The target was a VapC9 PIN-like domain-containing protein from a Thermoproteota archaeon. Its binding site lay mainly across helices and an adjoining loop, and the binder was a 117-residue nanobody. All structures and binding effects here were computed rather than measured.

Target sequence: MRSGKLLIIDSSLLMAIAEKRGLSLDRLFEDTLYKFELATTSSVLNELKKMASSKGGKALKARAALSIAEKLRIVDSVTEDVDTDVIEVAAKLRGIVATCDLELRRKAMRRGVPTLFLRSRKRLMVNSPVGGYLP

Starting nanobody: QVQLQESGGGLVQPGGSLRLSCAASGSISGAPVIGWYRQAPGKQREPVAISPNPDKAYYAEPVKGRFTISRDNAQNKVYLQMNSLKPEDTAVYYCWLIAFGWIDLSWGQGTQVTVSS

This is the structural model for those sequences.
């Protein structure tokens, strides 16, 4: 029986998902140990909204990522800094941070929060920090 | 499993129109996020239209007012109406869909749109 677990997805991973064609979100995060509930924070939504409103060449890609994020469970932010918020929300809910951002992964690990890191070949690995909680 | 097949491309003169179609075979639960991407020669694939639900659509600046994304959920079809076509619109066009309950797809062949005199 797989353990139910909350997956807090950051902006970098949402942007990466938006670059894939017909992606099944259920199948992307399928794992033998966990049954993931997919979520993000309101701070991530706000970050994506700002990018989607910009004049830069990434605005419509950010719109695609935001459109995906709006299908997820949205968890209220606990702080204004987006990286800190993702980590602290995950810590509060004993969830897993899902990201493509190496710096966010390092911050989460230092905070004792497990991470799921997307590799370019679709290998997703949960990394459990020393001295943190097990997901 | 869902498969996506684009059609409706072709050679057209500047100022002309084309309607691209995308057939989705299989079951799609819920209201998927749909879109159209394009890849011009020597460029990266980029989105041109994104529709998170039937009531909203967003477009890249170069195509605003000229392109219209739509869907027919009863027939599992996605469309891109392209008007006032320009040589800069020359690209391979791909439909894009994010949903729950179906398998990841690689980018297929797409449909070629060529705008030239």
């Amino acid at each position: 029986m797989r353990s139910g677990k909350l997956l807090i997805i950051d902006s970098s991973l949402l942007m990466a998902i938006a670059e894939k064609r017909g992606l099944s979100l259920d199948r992307l995060f399928e794992d033998t140990l966990y049954k993931f509930e997919l979520a993000t924070t309101s701070s991530v939504l706000n970050e994506l909204k700002k990018m989607a409103s910009s004049k830069g060449g990434k605005a419509l890609k950010a719109r695609a990522a935001l459109s995906i994020a709006e299908k997820l469970r949205i968890v209220d932010s606990v702080t204004e800094d987006v990286d800190t918020d993702v980590i602290e929300v995950a810590a509060k809910l004993r969830g897993i941070v899902a990201t493509c951002d190496l710096e966010l992964r390092r911050k989460a690990m230092r905070r004792g929060v497990p991470t799921l890191f997307l590799r370019s070949r679709k290998r997703l690995m949960v990394n459990s920090p020393v001295g943190g909680y097990l997901p | 499993q869902v498969q996506l097949q684009e059609s409706g491309g072709g050679l057209v003169q500047p100022g002309g129109s084309l309607r691209l179609s995308c057939a989705a075979s299989g079951s799609i639960s819920g209201a998927p996020v749909i879109g159209w991407y394009r890849q011009a020669p020597g460029k990266q694939r980029e989105p041109v239209a994104i529709s998170p639900n039937p009531d909203k659509a967003y477009y890249a600046e170069p195509v605003k007012g000229r392109f219209t994304i739509s869907r027919d959920n009863a027939q599992n079809k996605v469309y891109l109406q392209m008007n006032s076509l320009k040589p800069e619109d020359t690209a391979v066009y791909y439909c894009w869909l994010i949903a729950f309950g179906w398998i990841d797809l690689s980018w297929g062949q797409g449909t070629q749109v060529t705008v030239s005199s």

Numbering is sequential along each chain, with no antibody scheme. At the start, the nanobody's CDR3 loop ran along the target from Arg21 to Arg27, while CDR1 and CDR2 met the target helix spanning Leu60 to Lys71. Each mutant altered the current lead, the best nanobody up to that point.

The first mutant combined Pro52 to Ala, Ile103 to Leu and Asp104 to Ser. Ile103 had rested on target Arg27, while the other two only grazed the target. The prediction was a large regression, with no reliable binding pose. Such sparse contacts offered little explanation.

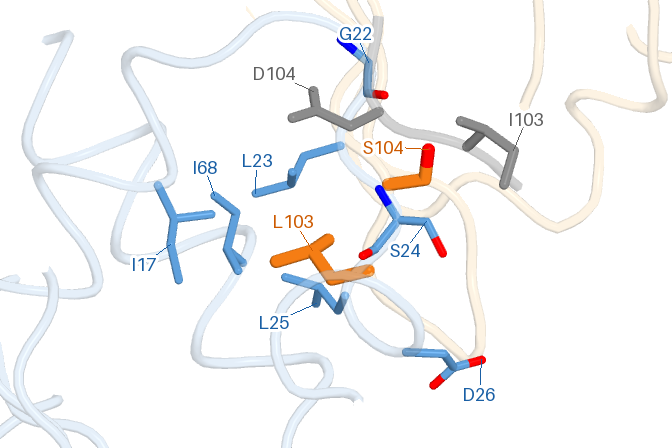
Ile103 to Leu and Asp104 to Ser, overlaid on the earlier pose near target Gly22 through Asp26, with old side chains gray, new ones orange and target residues blue. Here and below, any dashes link polar atoms that lie close in one sampled model; some don't hold up in repeat predictions, and the text doesn't count them.

Next came Ile98 to Thr, Phe100 to Tyr and Asp104 to Trp. Ile98 had nestled against target Leu23, Leu25 and Ile68, and Phe100 against Leu25, Asp26 and Lys71. Relative to the current lead, this mutant was predicted to bind far worse, and it could not be placed with confidence. Polar threonine may have suited those greasy neighbors poorly.

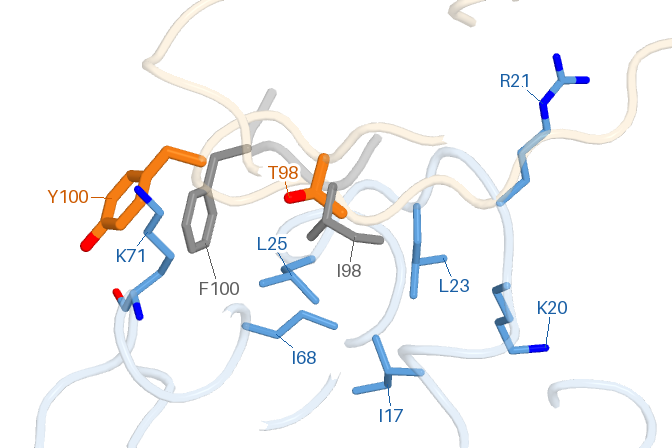
Phe100 to Tyr and Ile98 to Thr, overlaid on the earlier pose near target Leu23, Leu25, Ile68 and Lys71.

Ile50 to Met was paired with Ser106 to Asp. Ile50 had touched target Leu60, Arg63 and Ala64, and the backbone of Ser106 had hydrogen-bonded to target Arg21. Modelled engagement waned sharply, leaving no convincing pose. Flexible methionine perhaps fitted the helix less well than branched isoleucine, though either substitution could have been responsible.

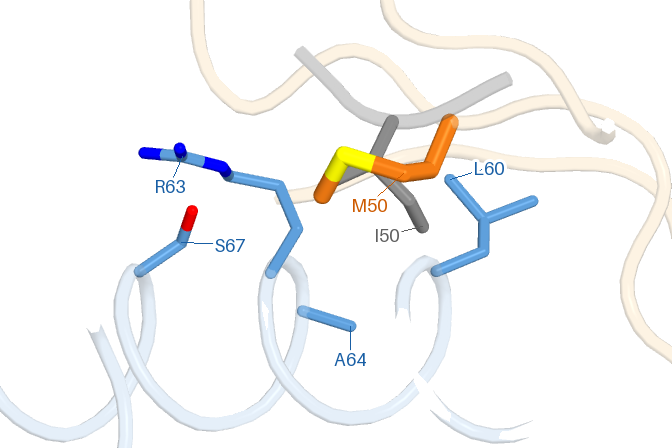
Ile50 to Met beside target Leu60, Arg63, Ala64 and Ser67.

Gly101 to Ser and Trp102 to Thr altered CDR3. The glycine backbone had hydrogen-bonded to target Asp26, while the tryptophan skimmed the target loop. I read the prediction as a loss for binding. Neither new residue kept a steady contact, and the pose shifted, with target Arg21 trading binder Leu4 and Glu6 for Arg45 and Tyr94. Replacing a salt bridge with a nearby like charge plausibly hurt.

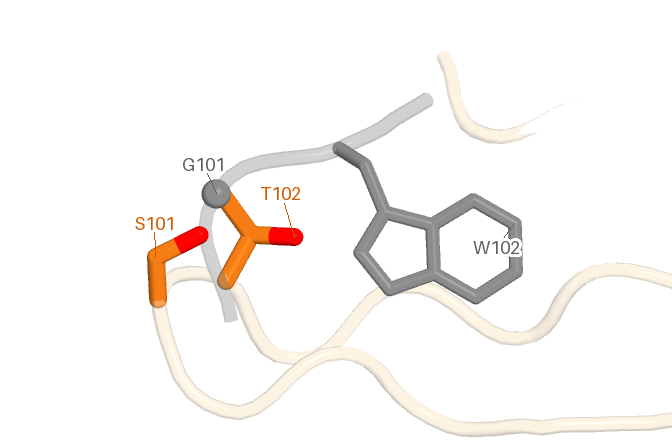
Trp102 to Thr and Gly101 to Ser, with the old binder overlaid on the new pose.

Another mutant carried Ile50 to Leu, Trp96 to Ile and Ile98 to Arg. All three originals had made hydrophobic contacts, and Trp96, lying against target Arg21, Ala64 and Ile68, had also hydrogen-bonded to the target backbone. The computed result was a steep regression without a dependable pose. Removing a large ring while putting a charge among nonpolar residues probably disrupted the middle of the interface.

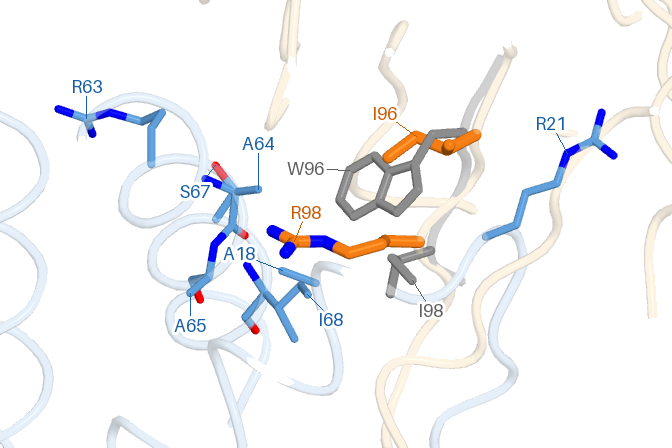
Trp96 to Ile and Ile98 to Arg, overlaid on the earlier pose near target Ala18, Arg21, Ala64 and Ile68.

Tyr58 to Glu came with Gly101 to Ser. Tyr58 had leaned on target Arg63, and Gly101 had bonded to target Asp26. The pair was expected to bind far worse than the current lead, and no clear pose emerged. Glutamate can pair with arginine, but it may have been a poor replacement for a flat ring.

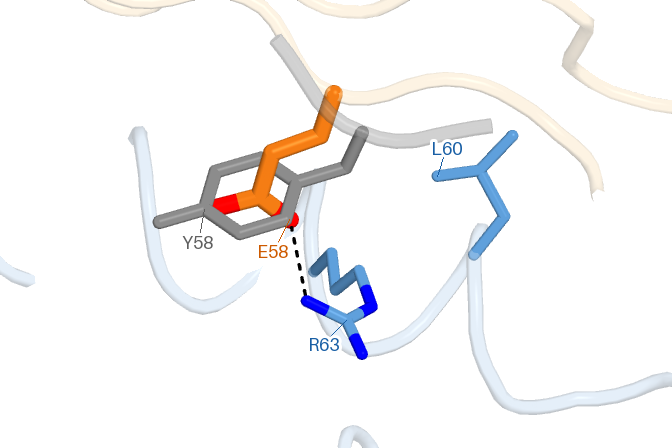
Tyr58 to Glu beside target Leu60 and Arg63.

Val33 to Ala, Pro52 to Gly and Ala99 to Leu followed. Val33 had sat against target Ser67 and Lys71, while the others made only glancing contact. Predicted engagement fell steeply, with no trustworthy placement. Lost packing, a looser CDR2 or crowding at the target loop could each have contributed.

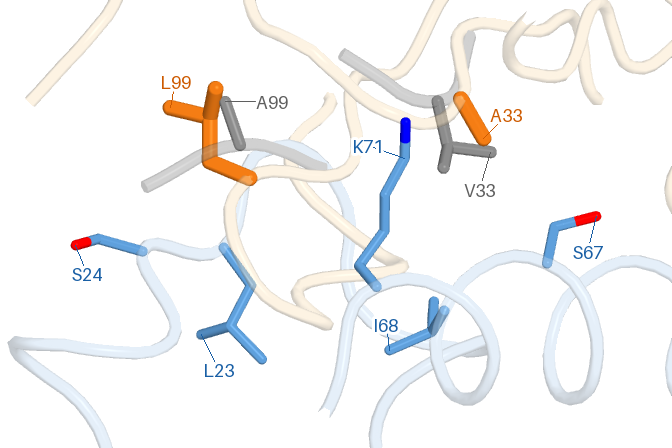
Ala99 to Leu and Val33 to Ala, overlaid on the earlier pose near target Leu23, Ser24, Ser67 and Lys71.

Trp102 to Thr was then combined with Leu105 to Glu. Trp102 had brushed the target loop, and Leu105 had shared a backbone hydrogen bond with target Gly22. I count this as a large predicted loss, and the pose was unresolved. The added charge may have unsettled the pairing between the loops.

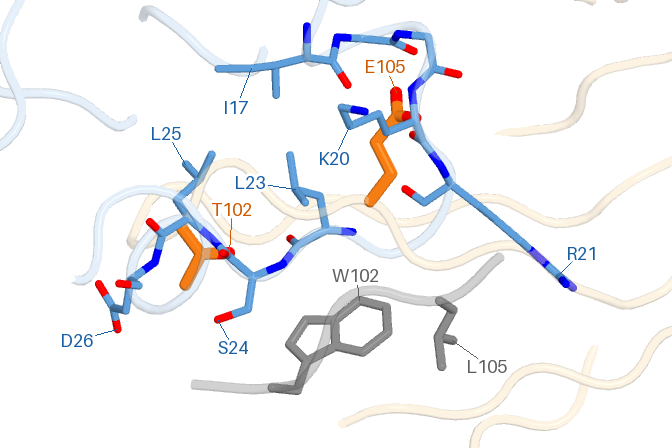
Trp102 to Thr and Leu105 to Glu, overlaid on the earlier pose near target Arg21, Leu23, Ser24 and Asp26.

The next substitutions were Ala31 to Asn, Pro32 to Ala and Phe100 to Tyr. The Ala31 backbone had bonded to target Lys71, Pro32 had no steady partner, and Phe100 had touched target Leu25, Asp26 and Lys71. The prediction was an improvement, making this the current lead. Asn31 kept the backbone bond, and Tyr100 stayed on Leu25 and Asp26. New hydrogen bonds joined the backbones of binder Pro52 and Ala99 to target Lys71 and Leu25, respectively, suggesting better-seated loops.

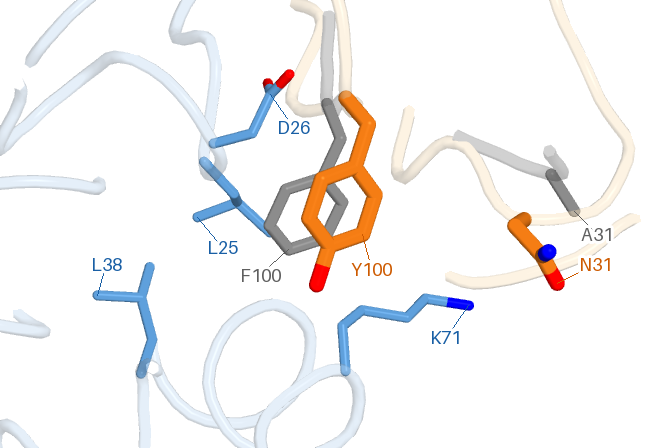
Phe100 to Tyr and Ala31 to Asn near target Leu25, Asp26, Leu38 and Lys71.

On that background came Tyr100 to Ile, Ile103 to Leu and Leu105 to Ala. Tyr100 had contacted target Leu25 and Asp26, Ile103 had rested on target Arg27, and Leu105 by now only grazed the target. Relative to the current lead, this mutant was predicted to bind better, and it was carried forward.

The pose shifted. Leu103 now lay among target Ile17, Leu25, Leu38 and Leu72, Ile100 met target Lys71, and Ala105 skimmed target Ile17. Binder Trp102 gained contact with target Asp26 and Phe29. Burying leucine in a hydrophobic pocket may have outweighed losing the salt bridge from binder Glu6 to target Arg21. The same leucine had appeared in the first mutant, so any benefit apparently depended on context.

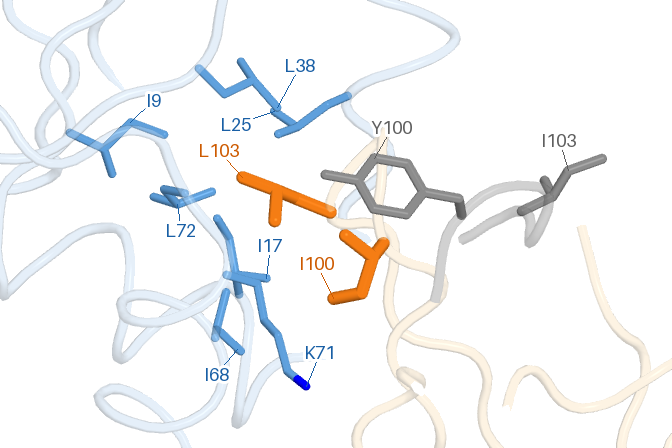
Ile103 to Leu and Tyr100 to Ile, with the old binder overlaid on the new pose near target Ile17, Leu25, Leu38, Lys71 and Leu72.

Asn31 to Tyr and Ile100 to Trp changed two neighbors of target Lys71. Asn31 had bonded to it through both backbone and side chain, and Ile100 had pressed against it. Modelled engagement waned. Trp100 still touched the lysine, but Tyr31 kept only the backbone bond, and binder Pro52 lost its own. The bulkier rings probably disturbed this hydrogen-bond network.

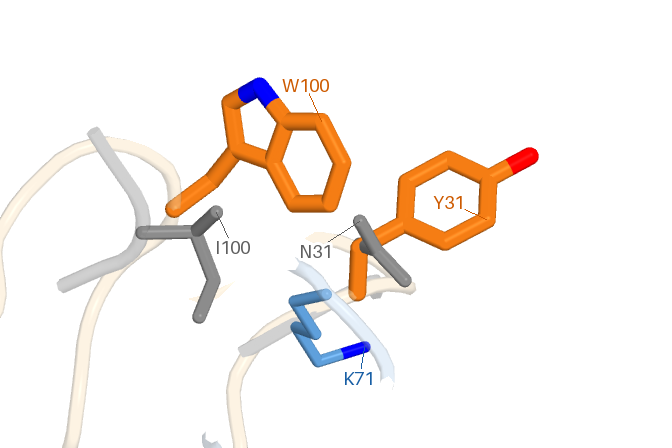
Ile100 to Trp and Asn31 to Tyr beside target Lys71.

Ile50 to Trp, Leu103 to Ser and Asp104 to Pro came together. Ile50 had lain on the target helix, Leu103 had filled the pocket, and Asp104 had hydrogen-bonded to target Ser24, close to the like charge of target Asp26. As I see it, this was a heavy predicted loss, with no credible pose. Crowding the helix, emptying the pocket and constraining the backbone were all plausible causes.

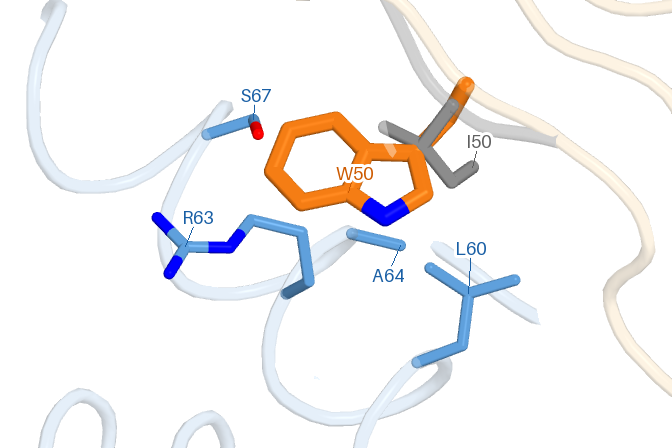
Ile50 to Trp, overlaid on the earlier pose near target Leu60, Arg63, Ala64 and Ser67.

Another mutant joined Asn31 to Gln, Tyr58 to Trp and Trp96 to Glu. Asn31 and Tyr58 had engaged target Lys71 and Arg63, respectively, while Trp96 had covered target Ala18 and Ile68 and bonded to the Ala18 backbone. The computed outcome was a large regression, and no firm pose was found. A carboxylate on that nonpolar patch seemed the likeliest problem, although it was not tested alone.

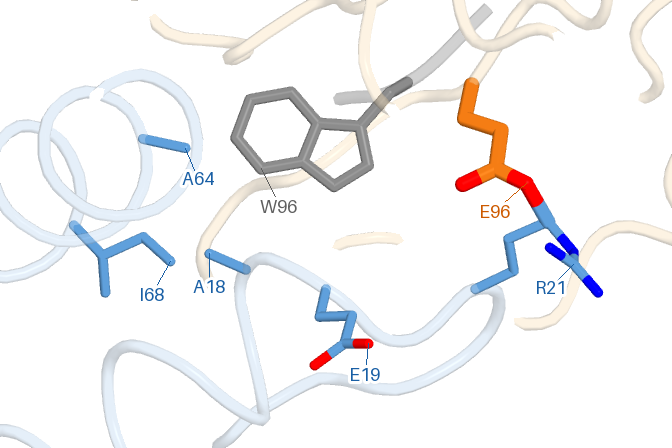
Trp96 to Glu near target Ala18, Glu19, Arg21, Ala64 and Ile68.

Tyr58 to Leu was paired with Trp102 to Pro. Tyr58 had touched target Arg63, and Trp102 target Asp26 and Phe29. This mutant was expected to bind far worse than the current lead. Leu58 still reached Arg63, though binder Ile50 no longer did, and Pro102 only brushed target Leu25 and Asp26. Binder Leu103 gained target Ile68. Proline may have strained CDR3, or the ring at position 58 may have mattered.

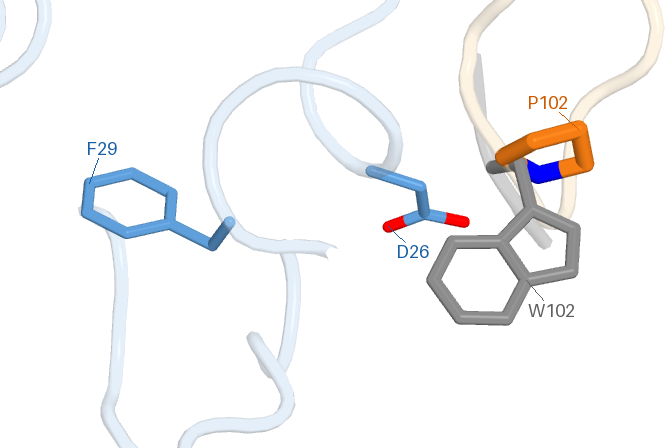
Trp102 to Pro beside target Asp26 and Phe29.

Ile98 to Val was paired with Trp102 to Thr. Ile98 had contacted target Ile68, and Trp102 target Asp26 and Phe29. Predicted engagement intensified, and both substitutions were kept. Val98 touched target Ile17 as well as Ile68, while Thr102 retained Asp26. Binder Val33 gained target Ile68 and binder Trp96 gained target Ala64, although Trp96 lost its hydrogen bond and binder Ile50 lost target Arg63. The smaller valine perhaps let the surfaces settle closer. Thr102 had appeared in two losing mutants, so it was no general remedy.

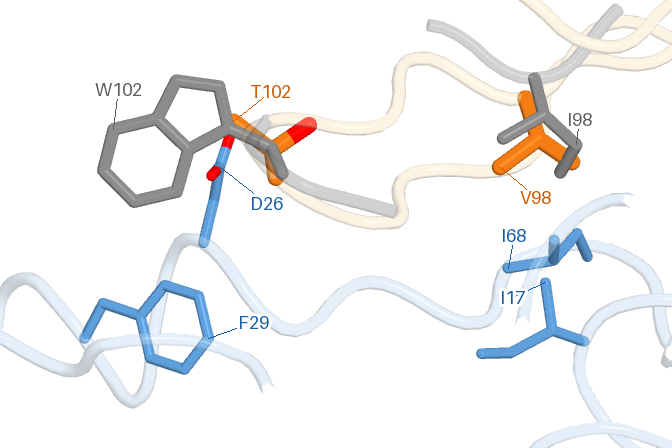
Trp102 to Thr and Ile98 to Val near target Ile17, Asp26, Phe29 and Ile68.

That mutant was the best overall, predicted to bind far better than the start and with a confidently modelled interface. It carried Ala31 to Asn, Pro32 to Ala, Ile98 to Val, Phe100 to Ile, Trp102 to Thr, Ile103 to Leu and Leu105 to Ala.

Final nanobody: QVQLQESGGGLVQPGGSLRLSCAASGSISGNAVIGWYRQAPGKQREPVAISPNPDKAYYAEPVKGRFTISRDNAQNKVYLQMNSLKPEDTAVYYCWLVAIGTLDASWGQGTQVTVSS

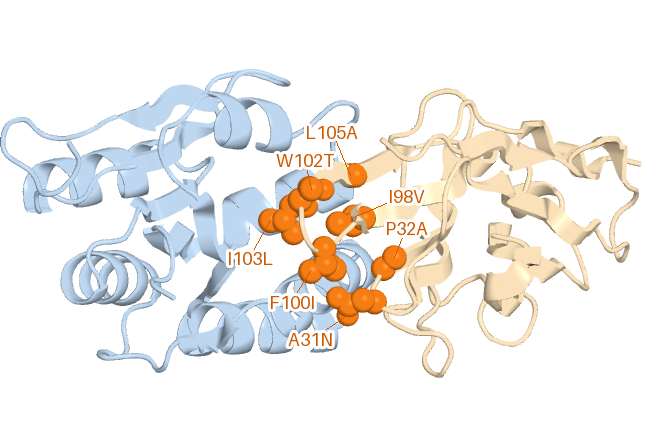
The final complex, with the target pale blue, the binder pale orange and side chains that differ from the start as orange spheres.

Because substitutions always came in groups, the lessons for single positions are inferences. The predictions favored a hydrophobic CDR3 core: Trp96 over target Ala18, Ala64 and Ile68, compact aliphatic residues at 98 and 100 around target Ile68, and Leu103 among target Ile17, Leu25 and Leu38. Along the target helix, they favored keeping binder Val33, Ile50 and Tyr58. At the edges they favored small polar side chains, with Asn31 bonding to target Lys71 and Asp104 to target Ser24. They disfavored mutants that put charge at binder positions 96 or 98, large rings at 31 and 100 together, serine at 101 or proline in CDR3, as well as every mutant that replaced Ile50, Tyr58 or Asp104.